A tryptophan preceded by two arginines marks the binding site on this cytochrome c domain-containing protein from Sphingomonadales. It sits on a β-strand, with a loop and two helices nearby.

Target sequence: MRRAVLPLLSMVSLGACASNEPPSDPAVMVQEAQARSDILADRFQKELLSALTAAMAADGPQGAISVCSSIAPALAAQISEESGATVRRTALRTRNPAASPDATERRVMESWAAAPFGVDGKPRRWSAYEGGQYRYMRAIPTMPMCLACHGENVAPEVMAAIRAHYPADQATGFASGQLRGAFSIRWEEAALARAIKGGEGAQRGLHP

Starting 68-residue minibinder: SEEARMRRQREKEEARQAFKDAGLTQYEVSVNPDDAEMPLIVRDKDTGKLSWMDIDVVRAEVAELQRQ

Backbone model:
Amino acid sequence: MRRAVLPLLSMVSLGACASNEPPSDPAVMVQEAQARSDILADRFQKELLSALTAAMAADGPQGAISVCSSIAPALAAQISEESGATVRRTALRTRNPAASPDATERRVMESWAAAPFGVDGKPRRWSAYEGGQYRYMRAIPTMPMCLACHGENVAPEVMAAIRAHYPADQATGFASGQLRGAFSIRWEEAALARAIKGGEGAQRGLHP
Amino acid sequence: SEEARMRRQREKEEARQAFKDAGLTQYEVSVNPDDAEMPLIVRDKDTGKLSWMDIDVVRAEVAELQRQ
Repeated sequence: MRRAVLPLLSMVSLGACASNEPPSDPAVMVQEAQARSDILADRFQKELLSALTAAMAADGPQGAISVCSSIAPALAAQISEESGATVRRTALRTRNPAASPDATERRVMESWAAAPFGVDGKPRRWSAYEGGQYRYMRAIPTMPMCLACHGENVAPEVMAAIRAHYPADQATGFASGQLRGAFSIRWEEAALARAIKGGEGAQRGLHP
Repeated sequence: SEEARMRRQREKEEARQAFKDAGLTQYEVSVNPDDAEMPLIVRDKDTGKLSWMDIDVVRAEVAELQRQ
């Protein structure tokens, strides 16, 4: 019984790199982008929910509108700067018109609009790699607590606060479980590579 | 589970047929066993683009590509 010893192809003989440069396995890199993007989306959601909950406890849903008009974009900017990714929230019907989707974001969200939850009850996700960029999206379903500001029966004083901060608001009339919007996260290859290396250094106990 | 595996296989076959029916032969579809929410991997052989998606996003992609 003899196994043919396969001389390793040494990789060298592959002229394929001339017509389509093979990045370091893009499937592996997409998995890194997905995992890191999940963490960023979780952080954004947690910090925004914490801020909204505090504002609602202090001033009700009317007061929460005025507080969150500045907090959500500030969190997006902070998380983007700290991570090296471009982190944003987007929606088909926007409260803040700056959250308007690009063509890809719109197409993905339209495919999710009736059912933002997947088969395991988690928000649906999408990823891609193209042209040196990794993209990630995650659905944001409307939760029961969101209905005070996004529901079908928004109180008149809350509507007044919404109109004062968002004159072009399109984001009422949601039912619980409908698609509210999506996290949309992009990584340039170099930014993802830096995040991987920085995370490895931090995990090696460079912190107390 | 066996049900999840069979569902992914059915969705793969549906996606392959959708690309074929649209005449989009450059697209390859495989199963992603690691994520039930993105069970399909779609490769554009002409550009090298890779996408992780479900069948609903595949249908949206096919519709967009047919408008071109």

The binder's third strand pairs with the strand carrying that tryptophan, Trp126, while binder aspartates form salt bridges with the target's Arg124 and Arg125. All structures and outcomes here are computed, and none is measured. Each variant is built from the incumbent, the best design so far, and compared with it.

## Variant 1: M38S and V57L

Together, M38S and V57L are predicted to be harmful. The binder's loop residue Met38 rests against target Gln34, Arg125 and Trp126, and serine probably cannot fill that space. Leucine also adds bulk where the binder's second helix grazes target Val108, Trp112 and Trp126. No reliable pose emerges to show the new contacts.

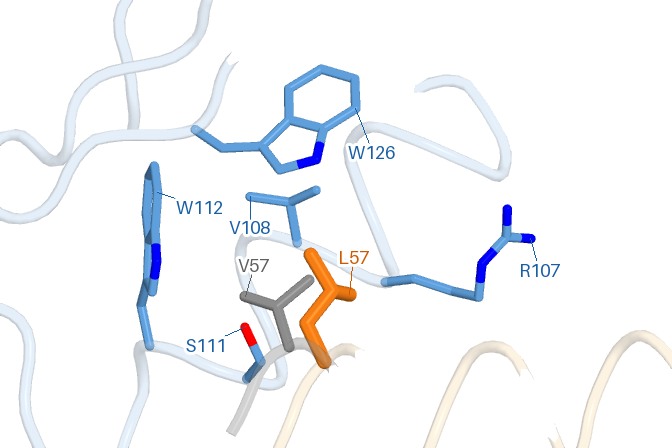
V57L near target Val108, Trp112 and Trp126, with the old side chain gray, the new one orange and target residues blue. Dashes in these pictures mark polar contacts in a single prediction; the description keeps to bonds found in a majority of the models.

## Variant 2: E37N and S51T

Combining E37N with S51T gives a large predicted loss. The binder's loop residue Glu37 hydrogen-bonds to the target backbone at Val119 and Asp120, while Ser51, on the pairing strand, brushes target Ser127 and Ala128. The variant's placement is uncertain, and this pair alone cannot show which substitution matters.

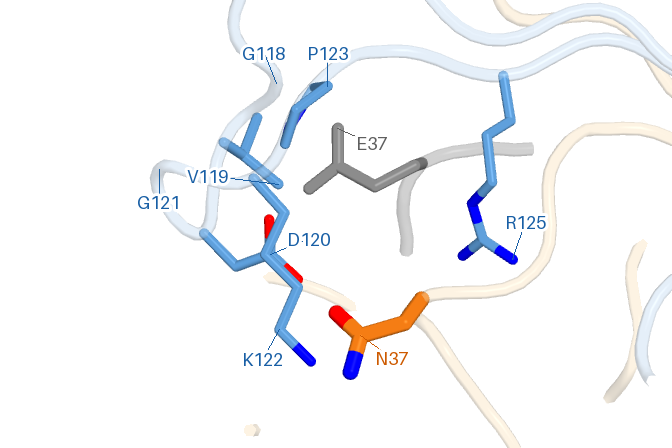
E37N, overlaid on the earlier pose, beside target Val119, Asp120 and Arg125.

## Variant 3: G48W and L50S

Predicted affinity falls sharply with G48W and L50S. On the binder's pairing strand, Leu50 contacts target Pro26 and shares a backbone hydrogen bond with target Tyr129, which Gly48 just reaches. Serine may give up packing, or tryptophan may crowd the strand.

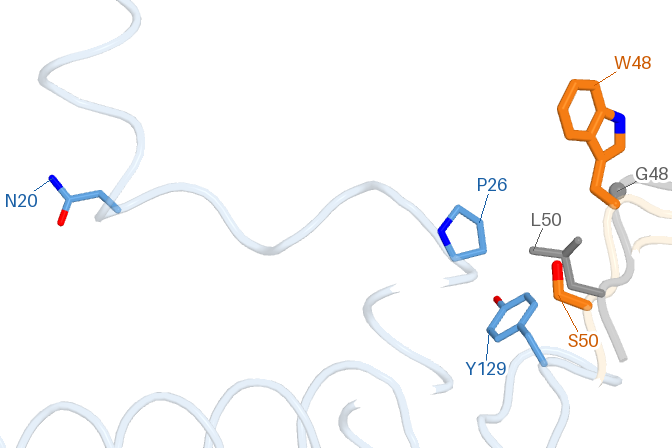
L50S and G48W with target Asn20, Pro26 and Tyr129.

## Variant 4: W52F and V57Q

The W52F and V57Q variant is far inferior by the score. Binder Trp52 reaches from the pairing strand to Ala27 and Val30 on a target helix. Phenylalanine offers less surface there, and glutamine brings a polar group toward the mostly hydrophobic patch beside binder position 57. Either could explain the poorly defined complex.

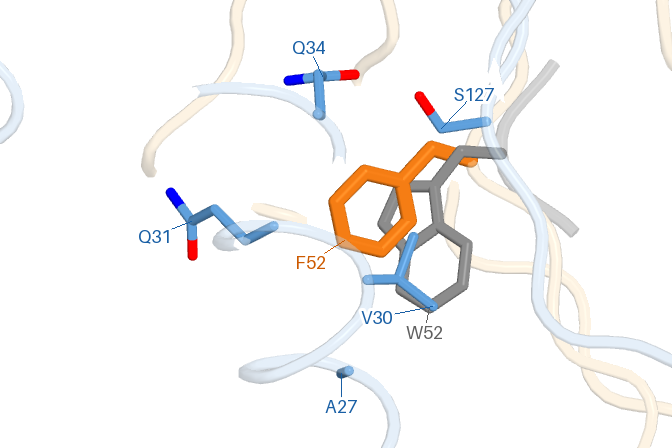
W52F among target Ala27, Val30, Gln34 and Ser127.

## Variant 5: W52F and A60E

Paired with A60E, W52F is predicted to be strongly deleterious. Binder Ala60, on the second helix, lightly touches target Arg107 and Ser111, where glutamate may lack room. Two losses cast suspicion on the smaller ring, although neither isolates it.

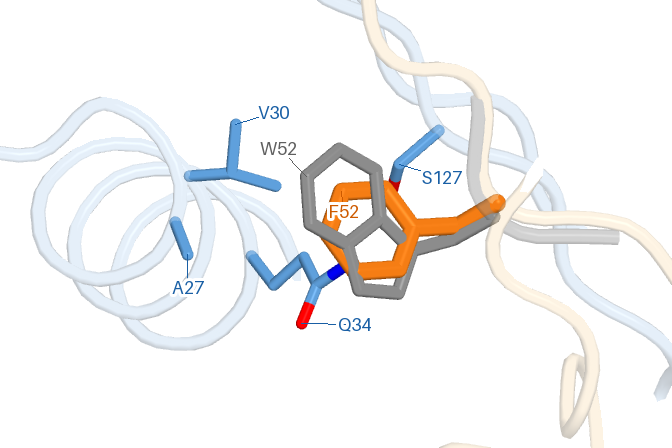
W52F, overlaid on the earlier pose, near target Ala27, Val30 and Ser127.

## Variant 6: T47L and A60D

A large predicted loss follows T47L and A60D. The binder's loop residue Thr47 has no lasting target contact, which makes position 60 the likelier cause. Aspartate could in principle attract target Arg107, but it supports a helix much less well than alanine.

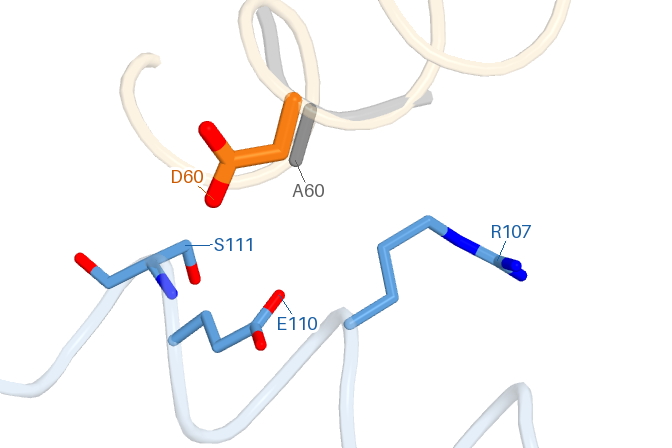
A60D, overlaid on the earlier pose, beside target Arg107, Glu110 and Ser111.

## Variant 7: E37M and E64R

E37M with E64R is predicted to be very harmful. Methionine cannot reproduce the side-chain hydrogen bonds from binder Glu37 to the target loop. On the binder's second helix, Glu64 lies against target Arg107, so reversing its charge may add repulsion. The modelled complex is too uncertain to confirm either idea.

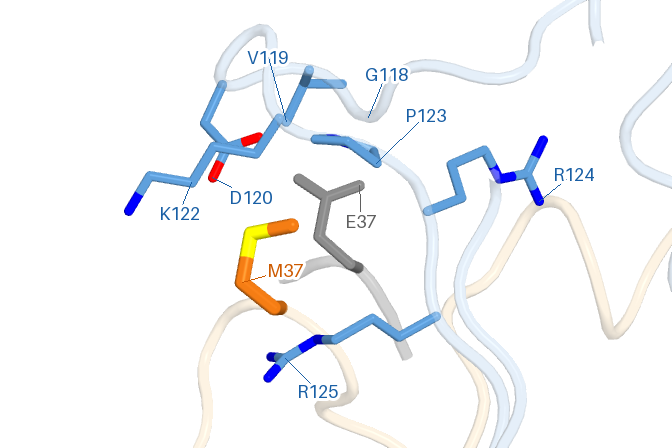
E37M beside target Val119, Asp120, Arg124 and Arg125.

## Variant 8: S51T and D54Y

With S51T and D54Y, predicted affinity falls steeply. Binder Asp54, in the loop after the pairing strand, forms a salt bridge with target Arg124 that bulky, neutral tyrosine cannot keep. The branched threonine, now present in two losses, may also contribute.

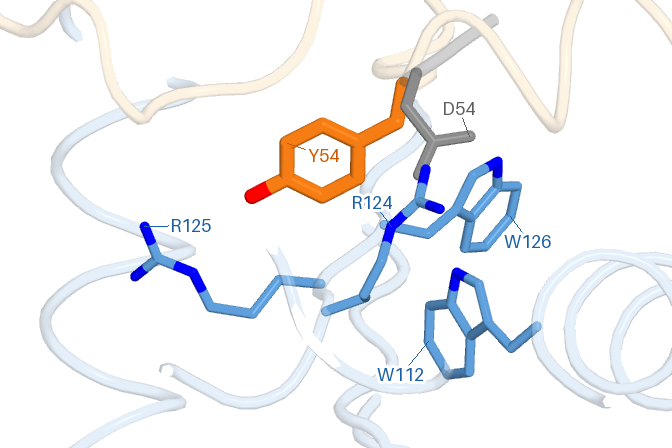
D54Y with target Trp112, Arg124, Arg125 and Trp126.

## Variant 9: D54N and V57K

By the score, D54N plus V57K is far inferior to the incumbent. Asparagine keeps the shape of binder Asp54 but removes the charge facing target Arg124. Lysine adds a positive charge by the target's hydrophobic patch. Both plausibly suit this arginine-rich surface poorly.

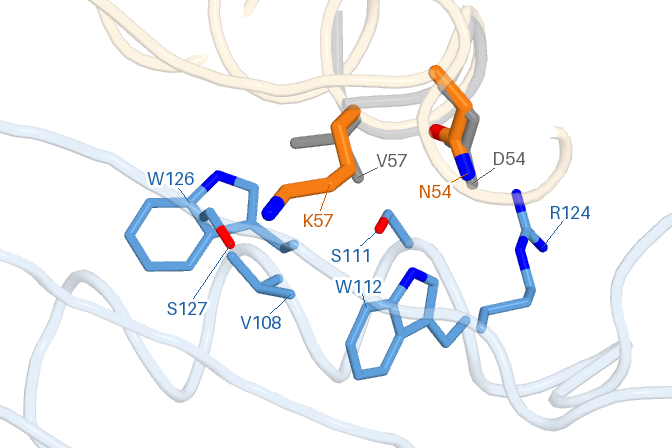
V57K and D54N, overlaid on the earlier pose, near target Trp112, Arg124 and Trp126.

## Variant 10: M38I and E61A

M38I and E61A produce a large predicted loss. Isoleucine is hydrophobic but shorter and more rigid than binder Met38, so it may fit less well against target Arg125 and Trp126. Alanine removes the salt bridge from Glu61, on the binder's second helix, to target Arg107.

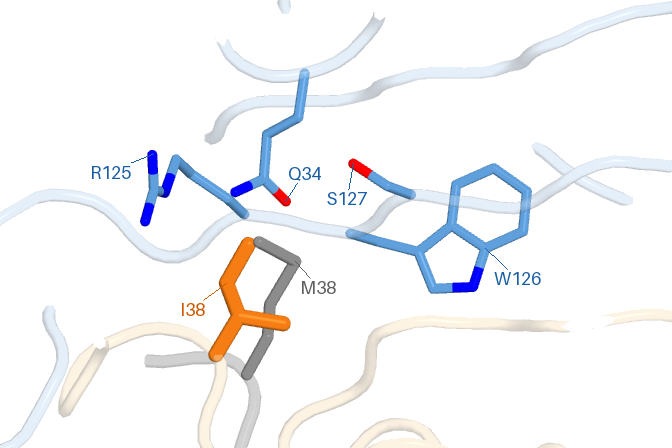
M38I among target Gln34, Arg125, Trp126 and Ser127.

## Variant 11: D56E and V57N

The combination of D56E and V57N is predicted to be deleterious. Asp56, on the binder's second helix, leans on target Arg124 and pairs with its charge. Glutamate's extra length may disturb that geometry, while asparagine makes the neighbouring position polar. No dependable pose distinguishes these effects.

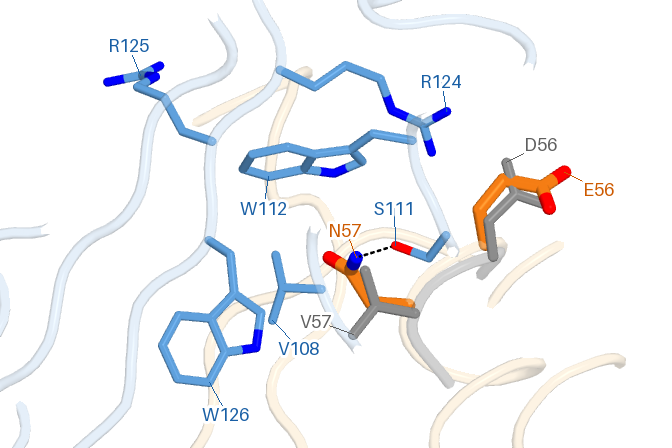
V57N and D56E near target Ser111, Trp112, Arg124 and Trp126.

## Variant 12: R43Y and D56E

Predicted affinity falls a long way with R43Y and D56E. Arg43, on the binder's second strand, makes no persistent target contact, so any effect there is probably indirect. The longer acid facing target Arg124 is again a suspect, though an unproven one.

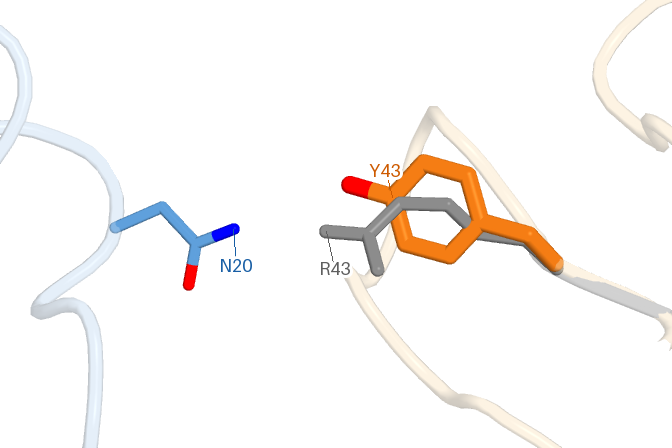
R43Y, overlaid on the earlier pose, with target Asn20.

## Variant 13: W52Y and E61Y

W52Y and E61Y together are predicted to be highly harmful. One tyrosine replaces the binder's broad indole against target Ala27 and Val30, and the other removes the charge paired with target Arg107. Aromatic character alone may not suffice at binder position 52.

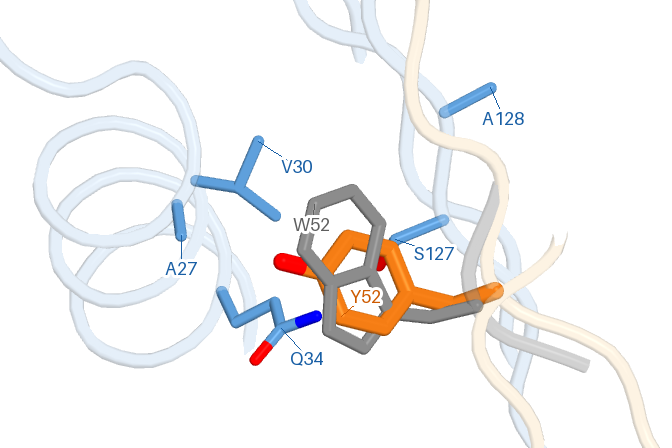
W52Y, overlaid on the earlier pose, near target Ala27, Val30 and Ser127.

## Variant 14: R5E and K49M

R5E with K49M is inferior by the score. Arg5, on the binder's first helix, has no stable target contact. Lys49, on its pairing strand, sits near target Arg107 but forms a salt bridge with target Glu130. Losing that bridge may cost more than relieving the repulsion saves. The starting design remains the incumbent.

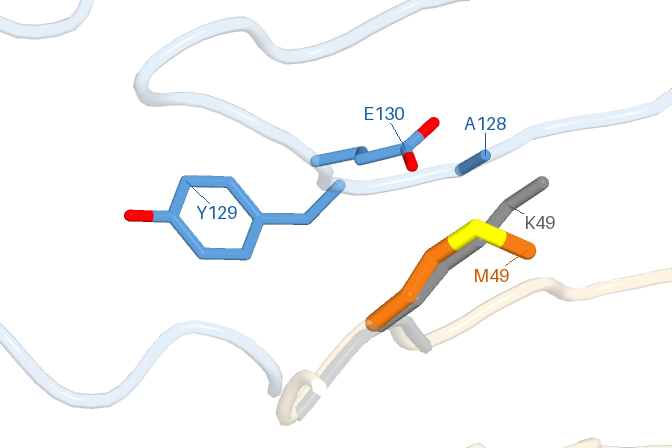
K49M beside target Ala128, Tyr129 and Glu130.

## Variant 15: K12R and D34R

K12R and D34R bring a predicted gain, and both are carried forward. Position 12, on the binder's first helix, makes no lasting target contact with either side chain. Its loop position 34 only grazes target Gln31, before and after. These contacts do not explain the improvement.

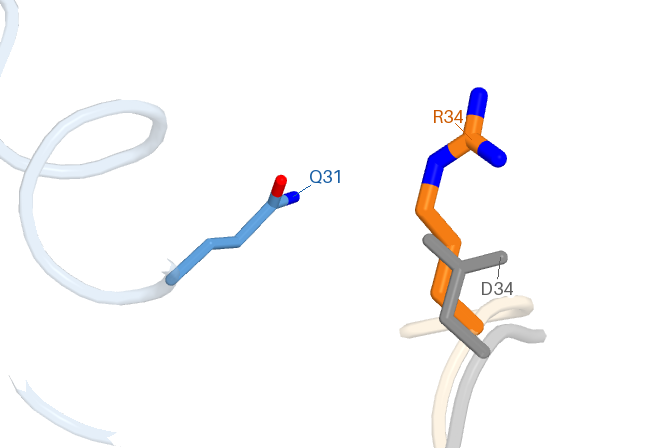
D34R beside target Gln31.

## Variant 16: E11L and E37N

Predicted affinity rises sharply with E11L and E37N, and both are kept. Binder Glu37 hydrogen-bonds to the target loop but holds a negative charge near target Asp120. Neutral Asn37 instead hydrogen-bonds to that aspartate and to the backbone of target Pro123 and Arg125, nestling against both arginines. Elsewhere, binder Asp56 gains a hydrogen bond to target Ser111, although binder Asp35 now approaches the like charge of Asp120.

Position 11, on the binder's first helix, stays out of steady contact, so asparagine is the likelier contributor, though it is not isolated. Its loss in variant 2 may reflect S51T or the different background.

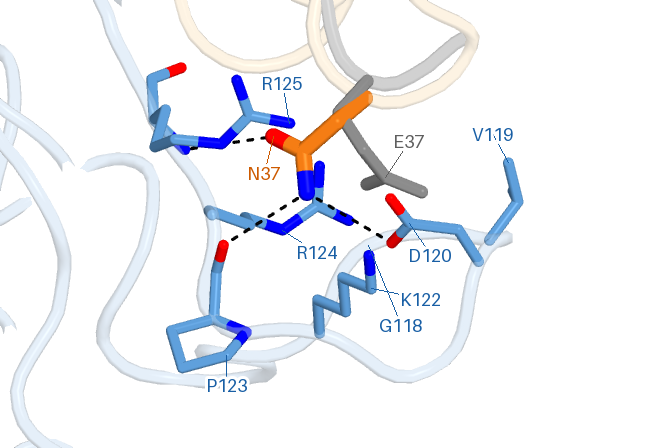
E37N among target Asp120, Pro123, Arg124 and Arg125.

## The resulting design

The best design carries E11L, K12R, D34R and E37N. It is far superior to the start by the score, and its interface is confidently predicted.

Final sequence: SEEARMRRQRLREEARQAFKDAGLTQYEVSVNPRDANMPLIVRDKDTGKLSWMDIDVVRAEVAELQRQ

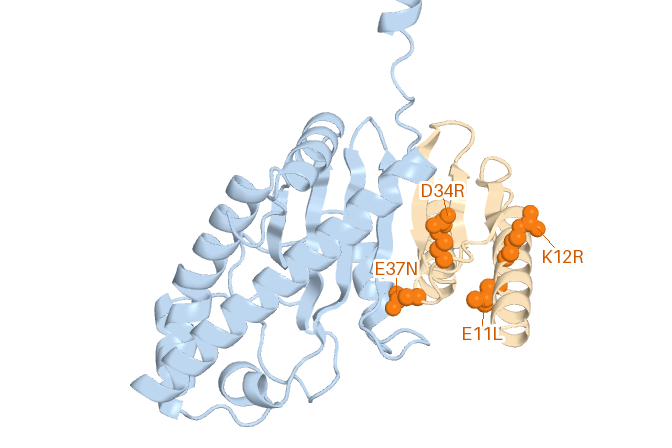
The final complex, with the target pale blue, the binder pale orange and side chains that differ from the start as orange spheres.

## What this target wants

The predictions favor a binder strand whose Leu50 and Trp52 pair through the backbone with target Tyr129 and Ser127. Trp52 also covers target Val30, while the binder's hydrophobic Met38, Met53 and Val57 gather around target Trp126. Complementary charges surround this core: binder Asp54 and Asp56 meet target Arg124, binder Asp35 meets Arg125, and binder Lys49 meets Glu130. In the best design, a neutral amide at binder position 37 hydrogen-bonds to the target's Asp120 loop, and binder Arg34 reaches target Gln31 with a hydrogen bond in the final model.

Because substitutions come in pairs, the warnings for individual positions are inferences. On the binder, the predictions argue against smaller rings at 52, shorter side chains at 38, threonine at 51, polar or larger residues at 57 and acids at 60. They also favor keeping both short aspartates that face target Arg124 and the glutamates near target Arg107.